A surface that mixes acidic side chains with exposed hydrophobic ones poses a double problem: a binder has to cover the greasy patches without stranding charges away from water. The site on this Enterobacteriaceae phage tail protein is such a surface, spread over strands, loops and a helical stretch. The binder is an antibody Fv.

Target: MNTQLESLTAFFRDNVPARAMVGFTSVMDEMQFIPAAKDLGLEQYRQAVIRYSAVLSWERFPYRICDPRLLFSLMAAWLDDTDRELFDELGINEADPEWDVSVDSEETATVLVSVPMV

Starting design: VH: QVQLVQSGAEVKKPGASVKVSCKASGYPITRKKTHWVRQAPGQGLEWMGRIKPLYGKTKYAPRLQDRVTMTRDTSTSTVYMELSSLRSEDTAVYYCARNFMTLRTYTFVWGQGTTVTVSS VL: DVVMTQSPLSLPVTLGQPASISCKSSQSLVISWGLTFLNWFQQRPGQSPRRLIYKASNRASGVPDRFSGSGSGTDFTLKISRVEAEDVGVYYCMQDMQEPWTFGQGTRLEIK

Here is the predicted structure of the unmutated complex.
Amino acid sequence: MNTQLESLTAFFRDNVPARAMVGFTSVMDEMQFIPAAKDLGLEQYRQAVIRYSAVLSWERFPYRICDPRLLFSLMAAWLDDTDRELFDELGINEADPEWDVSVDSEETATVLVSVPMV
Amino acid sequence: QVQLVQSGAEVKKPGASVKVSCKASGYPITRKKTHWVRQAPGQGLEWMGRIKPLYGKTKYAPRLQDRVTMTRDTSTSTVYMELSSLRSEDTAVYYCARNFMTLRTYTFVWGQGTTVTVSS
Amino acid sequence: DVVMTQSPLSLPVTLGQPASISCKSSQSLVISWGLTFLNWFQQRPGQSPRRLIYKASNRASGVPDRFSGSGSGTDFTLKISRVEAEDVGVYYCMQDMQEPWTFGQGTRLEIK
């Protein structure tokens, strides 16, 4: 069973040129265990969910050959296709992704994004 | 809204160390780089360094790199800046700050500032 | 490092008159895909800096519309259309394109 972070990570790996992914990492941060017992039917039962921030980083991103707006667009596309109903069920406000772009040199930048997950 | 709250004012003697905390309040869903900036009395603003969210990697201003250490505690959403071997010229207000953007907005948040006074 | 140069460093202005502050960067603050990493801060006497303008021209929440920012590339301007007494303080431009963050020297605005 893949987490949403694993799904998002695979999505970026599939859609971003390999040269731009050399310094890529993704992690769960600020994990919070939320008791949320629910019978899901079909012999499935949920005891709890894990709320976390997905933090994705592209070190030494080659912005002269790969447009950083590709990353913004892919994130938006992934969010549009992803079921986020659990946020509503748990009463958690869903925040927009938060980006940080810092230029390293004339050739590279560091790009960070944080996005809420459950 | 995310608010940055810093520890209180400190008075130190030359040669001592000071450790200033910066804590996010509200609903911190995500964590961004945290920067530290200081301002000596009657002077401009000087960037001291920052700490990244992933591996806690730091980058410090070259003039301070032998004396400054930044750490974080993700469980309490707190970042620390420690400055050692204090000199009178280190008397300043110390600020933590974060910046980030969404598709719609750009956010830049300062802490309230921590006054550190270094005197004999 | 990106050097930020403000002019003037001291700006006496008559109440109700316009004021203009220039900031020049040693390299472009605009990336090829359109982001501009130029901020303006206001620091009133005895207070912490307050963000006025981000992305060169966007007013921060709660900032009066008499403040406006303009410019691109390496040349940026903060304008106050009608200076009020509460505008007294020091104004800084700042770039957050790359580390270290760098600030202009500050422009002290005073009422004549």

All structures and effects on binding here are computational predictions, not measurements. Numbering runs sequentially along each chain, without an antibody scheme. Binder residues are marked heavy or light, and each mutant is compared with the parent, the best design so far.

## Mutant 1: heavy M101I

The heavy M101I form is predicted to grip the target less tightly. A branched side chain replaces flexible methionine in CDR-H3, but neither design docks reliably, so contacts cannot explain the loss.

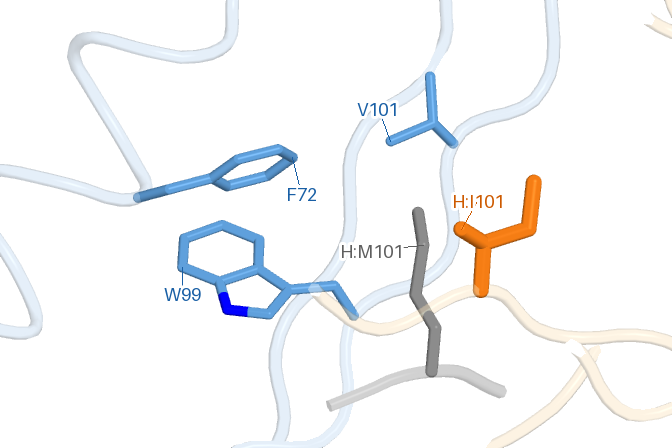
Heavy M101I near target F72, W99 and V101, with the old side chain gray, the new one orange and target residues blue. These views use one predicted model apiece and draw its polar contacts as dashes; some don't hold up in repeat predictions, and the text doesn't count them.

## Mutant 2: heavy R31L/N99D/M101Y

Heavy R31L/N99D/M101Y probably means a loss in computed affinity. It makes the heavy loops less positive and adds an aromatic ring to CDR-H3. Docking remains uncertain, and no one substitution can be blamed.

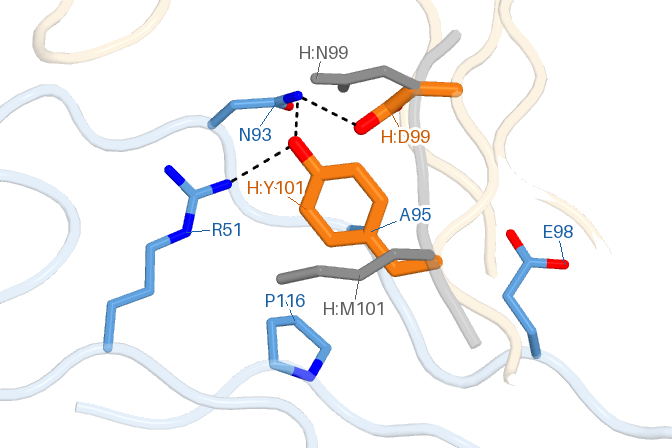
Heavy M101Y and N99D near target R51, N93, E98 and P116, with the old binder laid onto the new pose.

## Mutant 3: light W33E

In silico, light W33E should raise affinity. A credible pose appears, with a backbone hydrogen bond between this CDR-L1 residue and target R69. Glutamate plausibly suits the nearby arginine better than bulky tryptophan does, although no salt bridge is seen. This becomes the parent.

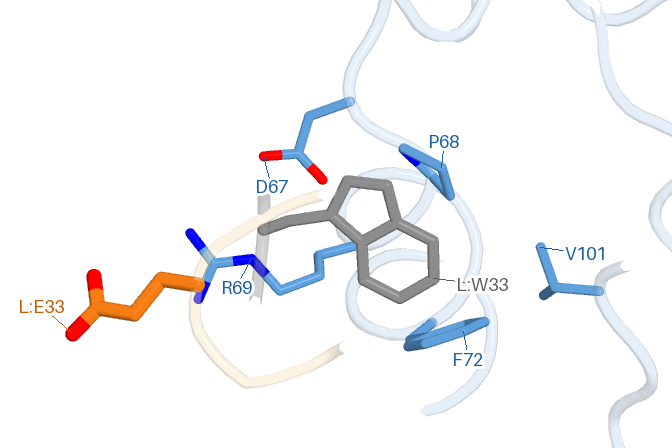
Light W33E near target D67, P68, R69 and F72.

## Mutant 4: heavy L54K

Introducing heavy L54K lowers predicted affinity. The CDR-H2 leucine rests against target V27 and V55, whereas the lysine version has no dependable placement. A charge is probably a poor match for these valines.

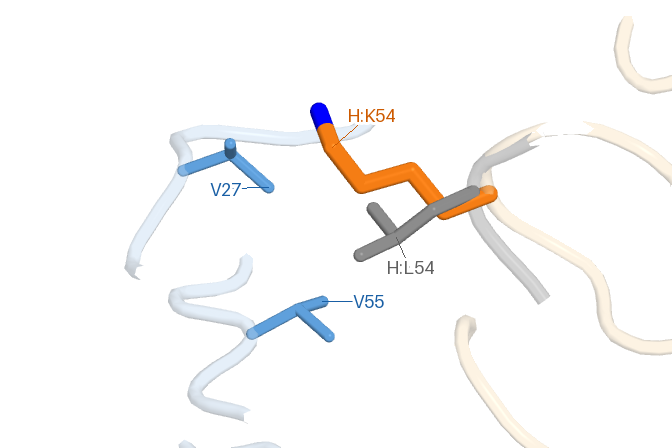
Heavy L54K, laid onto the parent's pose, beside target V27 and V55.

## Mutant 5: heavy K52H

The heavy K52H form is expected to hold the target more tightly. This CDR-H2 position trades a salt bridge with target E59 for packing against target L112. Heavy K57 takes over the bridge, which may make the trade affordable. Heavy K33 also settles against target D100, while heavy K32 and P53 release target S114 and L112, respectively. The histidine is carried forward.

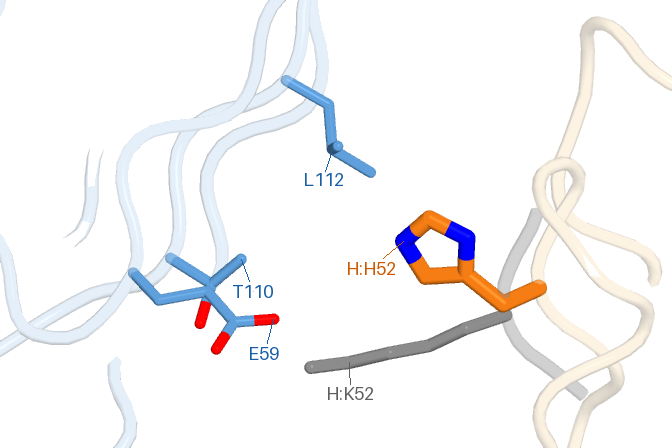
Heavy K52H with target E59, T110 and L112.

## Mutant 6: light I31W

Light I31W reads as a large loss in predicted affinity. The CDR-L1 isoleucine lies against target Y63; tryptophan keeps that contact and reaches target P68, V101, V103, A109 and V111. Heavy L103 gains target F72, and light L35 loses target P68. Despite touching more surface, the ring may be too bulky to seat well.

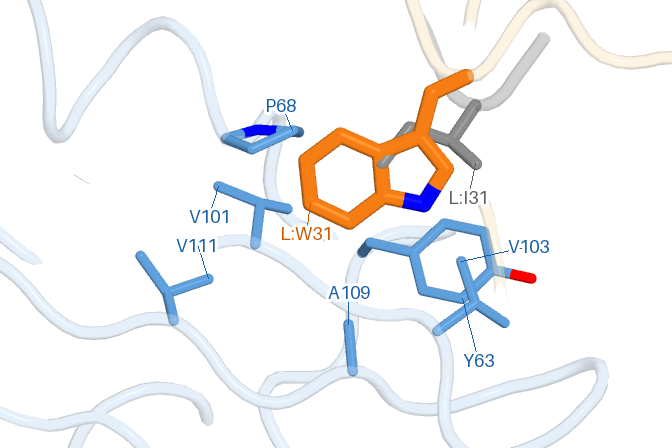
Light I31W among target Y63, P68, V101, V103, A109 and V111.

## Mutant 7: light S32M

In silico, light S32M should leave affinity about the same. Serine's hydrogen bond from CDR-L1 to target D67 gives way to methionine packing against target D67 and P68. Heavy K32, P53 and L103 gain contacts while heavy K33 and light L35 lose some, so the changes may cancel. The parent stays.

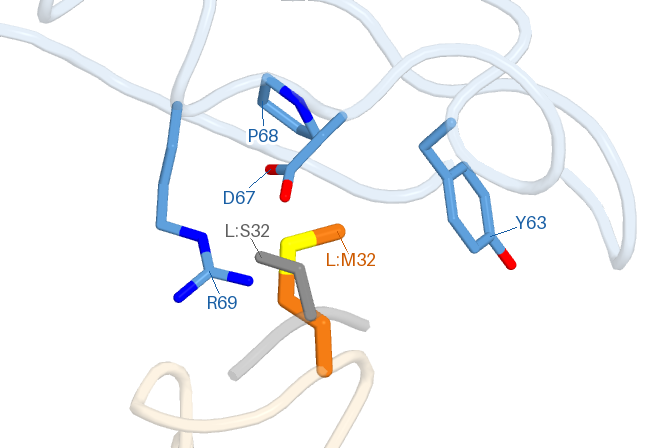
Light S32M with target Y63, D67, P68 and R69.

## Mutant 8: heavy R31I/K32L/H52K

Introducing heavy R31I/K32L/H52K sharply lowers modelled affinity, and the pose becomes uncertain. In the parent, heavy R31 lies against target E30, heavy K32 forms a salt bridge with target E98, and heavy H52 meets target L112. Stripping positive charge from CDR-H1 beside these acids is a plausible cause, but the earlier histidine substitution is also undone.

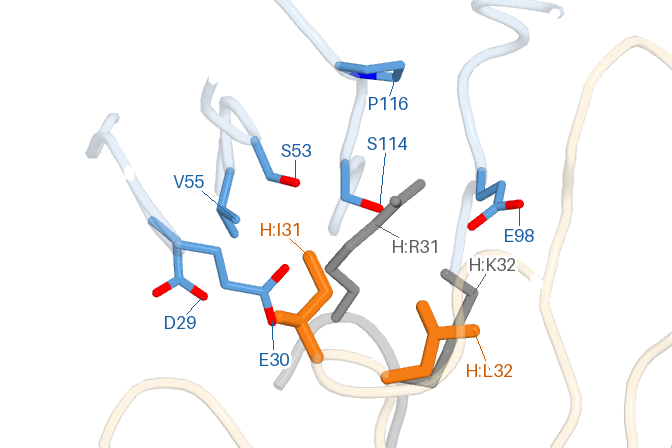
Heavy R31I and K32L, laid onto the parent's pose, near target D29, E30, E98 and S114.

## Mutant 9: heavy P28Y

The heavy P28Y form is predicted to bind about as tightly. The CDR-H1 proline sits against target E30, while tyrosine only grazes target R51 and S53, and heavy K33 loses its packing with target D100. The ring seems to add little and is not kept.

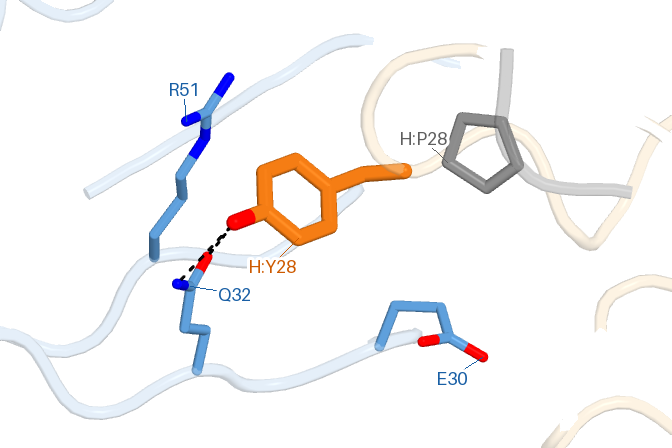
Heavy P28Y near target E30, Q32 and R51.

## Mutant 10: heavy K33Y

Heavy K33Y probably brings a large loss in computed affinity. The CDR-H1 lysine lies along target D100 and forms a salt bridge with it; with tyrosine, docking is unreliable. Lost charge, added bulk or both could be responsible.

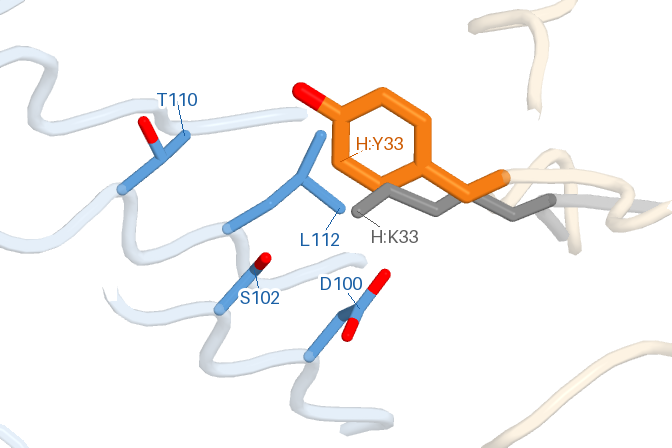
Heavy K33Y with target D100, S102, T110 and L112.

## Mutant 11: light M97W

In silico, light M97W should lower affinity. Either CDR-L3 residue contacts target V103 and hydrogen-bonds to it backbone to backbone. Heavy L103 gains target F72 and light L35 loses target P68, but both shifts also occur in the neutral mutant 7, so the loss is unexplained.

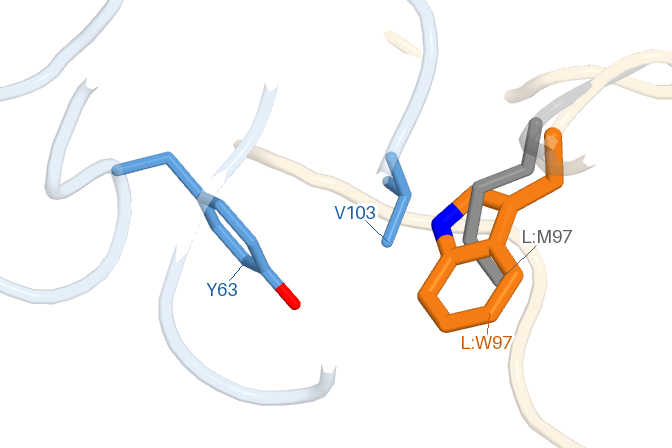
Light M97W beside target Y63 and V103.

## Mutant 12: heavy K32I

Introducing heavy K32I keeps predicted affinity roughly level. Lysine's packing and salt bridge with target E98 dwindle to a faint touch, while heavy R31 picks up target V55. That bridge appears dispensable, or its loss is compensated. The parent is unchanged.

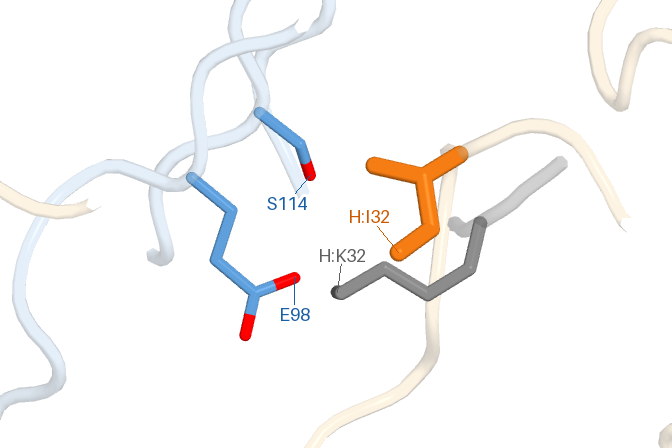
Heavy K32I near target E98 and S114.

## Mutant 13: heavy P28L/H52M, light Q98S

The form with heavy P28L/H52M and light Q98S is predicted to grip more tightly. Heavy L28 only brushes target E30 and S53, loosening proline's contact. Heavy M52 and light S98 keep their predecessors' partners, target L112 and V103. Heavy P53 and light I31 now reach those same partners, respectively, though heavy K33 loses its packing with target D100. Better hydrophobic coverage may explain the gain, and all three substitutions enter the parent together.

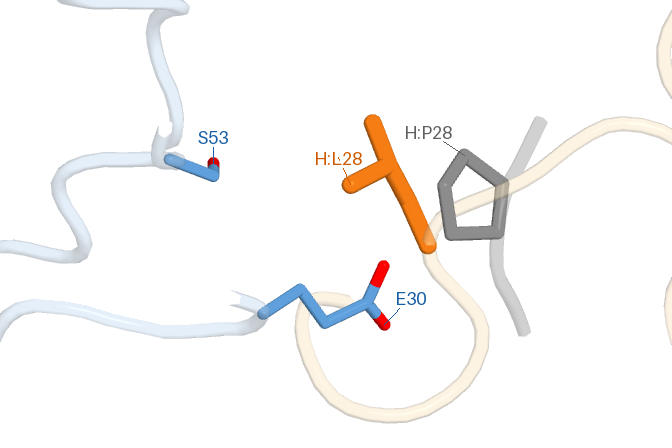
Heavy P28L near target E30 and S53.

## Mutant 14: light D96Y

Light D96Y reads as a large drop in modelled affinity. Aspartate and tyrosine alike only skim target V101, so direct contacts offer no explanation. The aspartate might instead support the shape of CDR-L3.

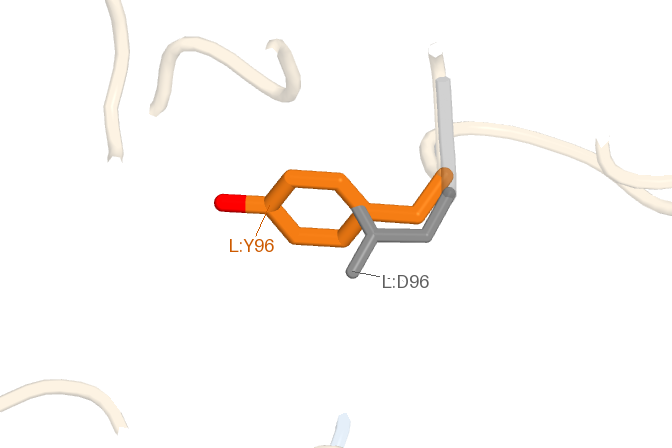
Light D96Y, with no target residue close enough to draw.

## Mutant 15: heavy L28P/K33S/M52R

In silico, heavy L28P/K33S/M52R should weaken binding. Heavy P28 regains firm contact with target E30, heavy S33 offers target D100 a hydrogen bond in place of a salt bridge, and heavy R52 lies against target T110 instead of L112. Either of the latter two changes could be costly, but neither is isolated.

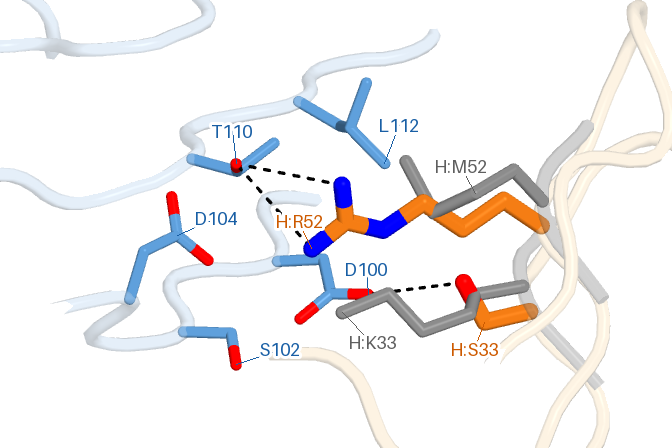
Heavy M52R and K33S near target D100, T110 and L112.

## Mutant 16: heavy L28P/M52N, light S32M

Introducing heavy L28P/M52N with light S32M raises predicted affinity, giving a new parent. Where light S32 only grazes target D67 and R69, methionine spreads across target Y63, D67, P68 and R69. Heavy P28 has no lasting contact, and heavy N52 keeps just a trace of contact with target L112.

Heavy R31 gains a backbone hydrogen bond to target S114, heavy Y55 meets target V27, and heavy K33 swaps its salt bridge with target D100 for packing. Heavy K32 and M101 lose packing against target E98 and W99, respectively. Light S32M alone is neutral in an earlier parent, so credit belongs to the combination.

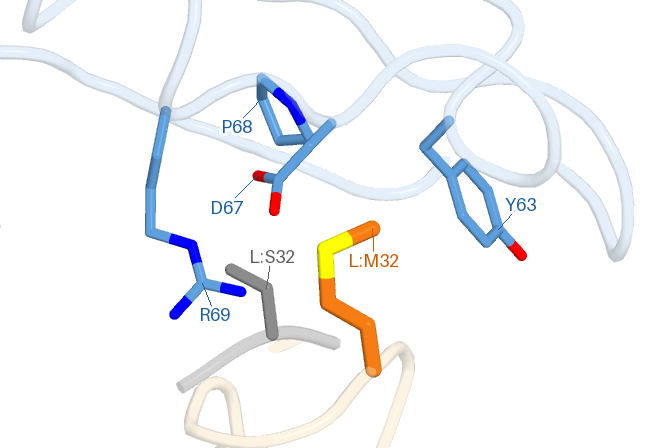
Light S32M among target Y63, D67, P68 and R69.

## Mutant 17: heavy L54Q, light M32Q/F37V

The form with heavy L54Q and light M32Q/F37V is expected to grip far less tightly, and it no longer docks convincingly. Polar glutamines replace the leucine on target V27 and V55 and the methionine around target P68, while light F37, which skims target V101, shrinks. Lost hydrophobic contact is a likely cause, though the individual effects cannot be separated.

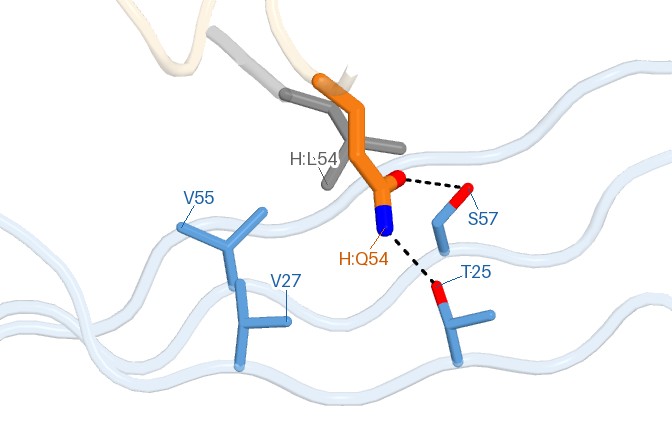
Heavy L54Q near target T25, V27, V55 and S57.

## What the target asks of a binder

Mutant 16 is the best design overall, differing from the start by heavy K52N and light S32M/W33E/Q98S. It is predicted to bind far better than the start, with moderate confidence in its interface.

Final design: VH: QVQLVQSGAEVKKPGASVKVSCKASGYPITRKKTHWVRQAPGQGLEWMGRINPLYGKTKYAPRLQDRVTMTRDTSTSTVYMELSSLRSEDTAVYYCARNFMTLRTYTFVWGQGTTVTVSS VL: DVVMTQSPLSLPVTLGQPASISCKSSQSLVIMEGLTFLNWFQQRPGQSPRRLIYKASNRASGVPDRFSGSGSGTDFTLKISRVEAEDVGVYYCMQDMSEPWTFGQGTRLEIK

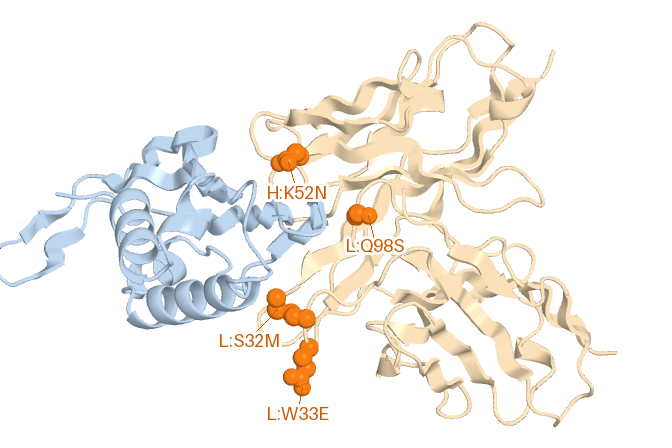
The final complex, with the target pale blue, the binder pale orange and side chains that differ from the start as orange spheres.

The predictions favor positive heavy-chain residues facing the target's acids: heavy R31 at target E30, heavy K33 at target D100, heavy K57 at target E59, heavy framework R72 at target D29, and heavy R98 at target E98 and D100. Of these, only heavy K33 is tested alone. Heavy K32 and P28 each tolerate a quite different side chain.

They also favor moderately sized hydrophobic residues on the greasy patches: heavy L54 on target V27 and V55, heavy M101 on target F72 and V101, light I31 and M32 around target Y63, and light M97 on target V103. Heavy M101 and light M97 additionally pair with the target's strand backbone. Near target R69, light position 33 does better with glutamate than with tryptophan.

The predictions disfavor charge, and possibly polarity, at heavy 54, and probably long positive side chains at heavy 52. They also argue against tryptophan at light 31 or 97 and tyrosine at heavy 33 or light 96, even where the larger ring touches more of the target.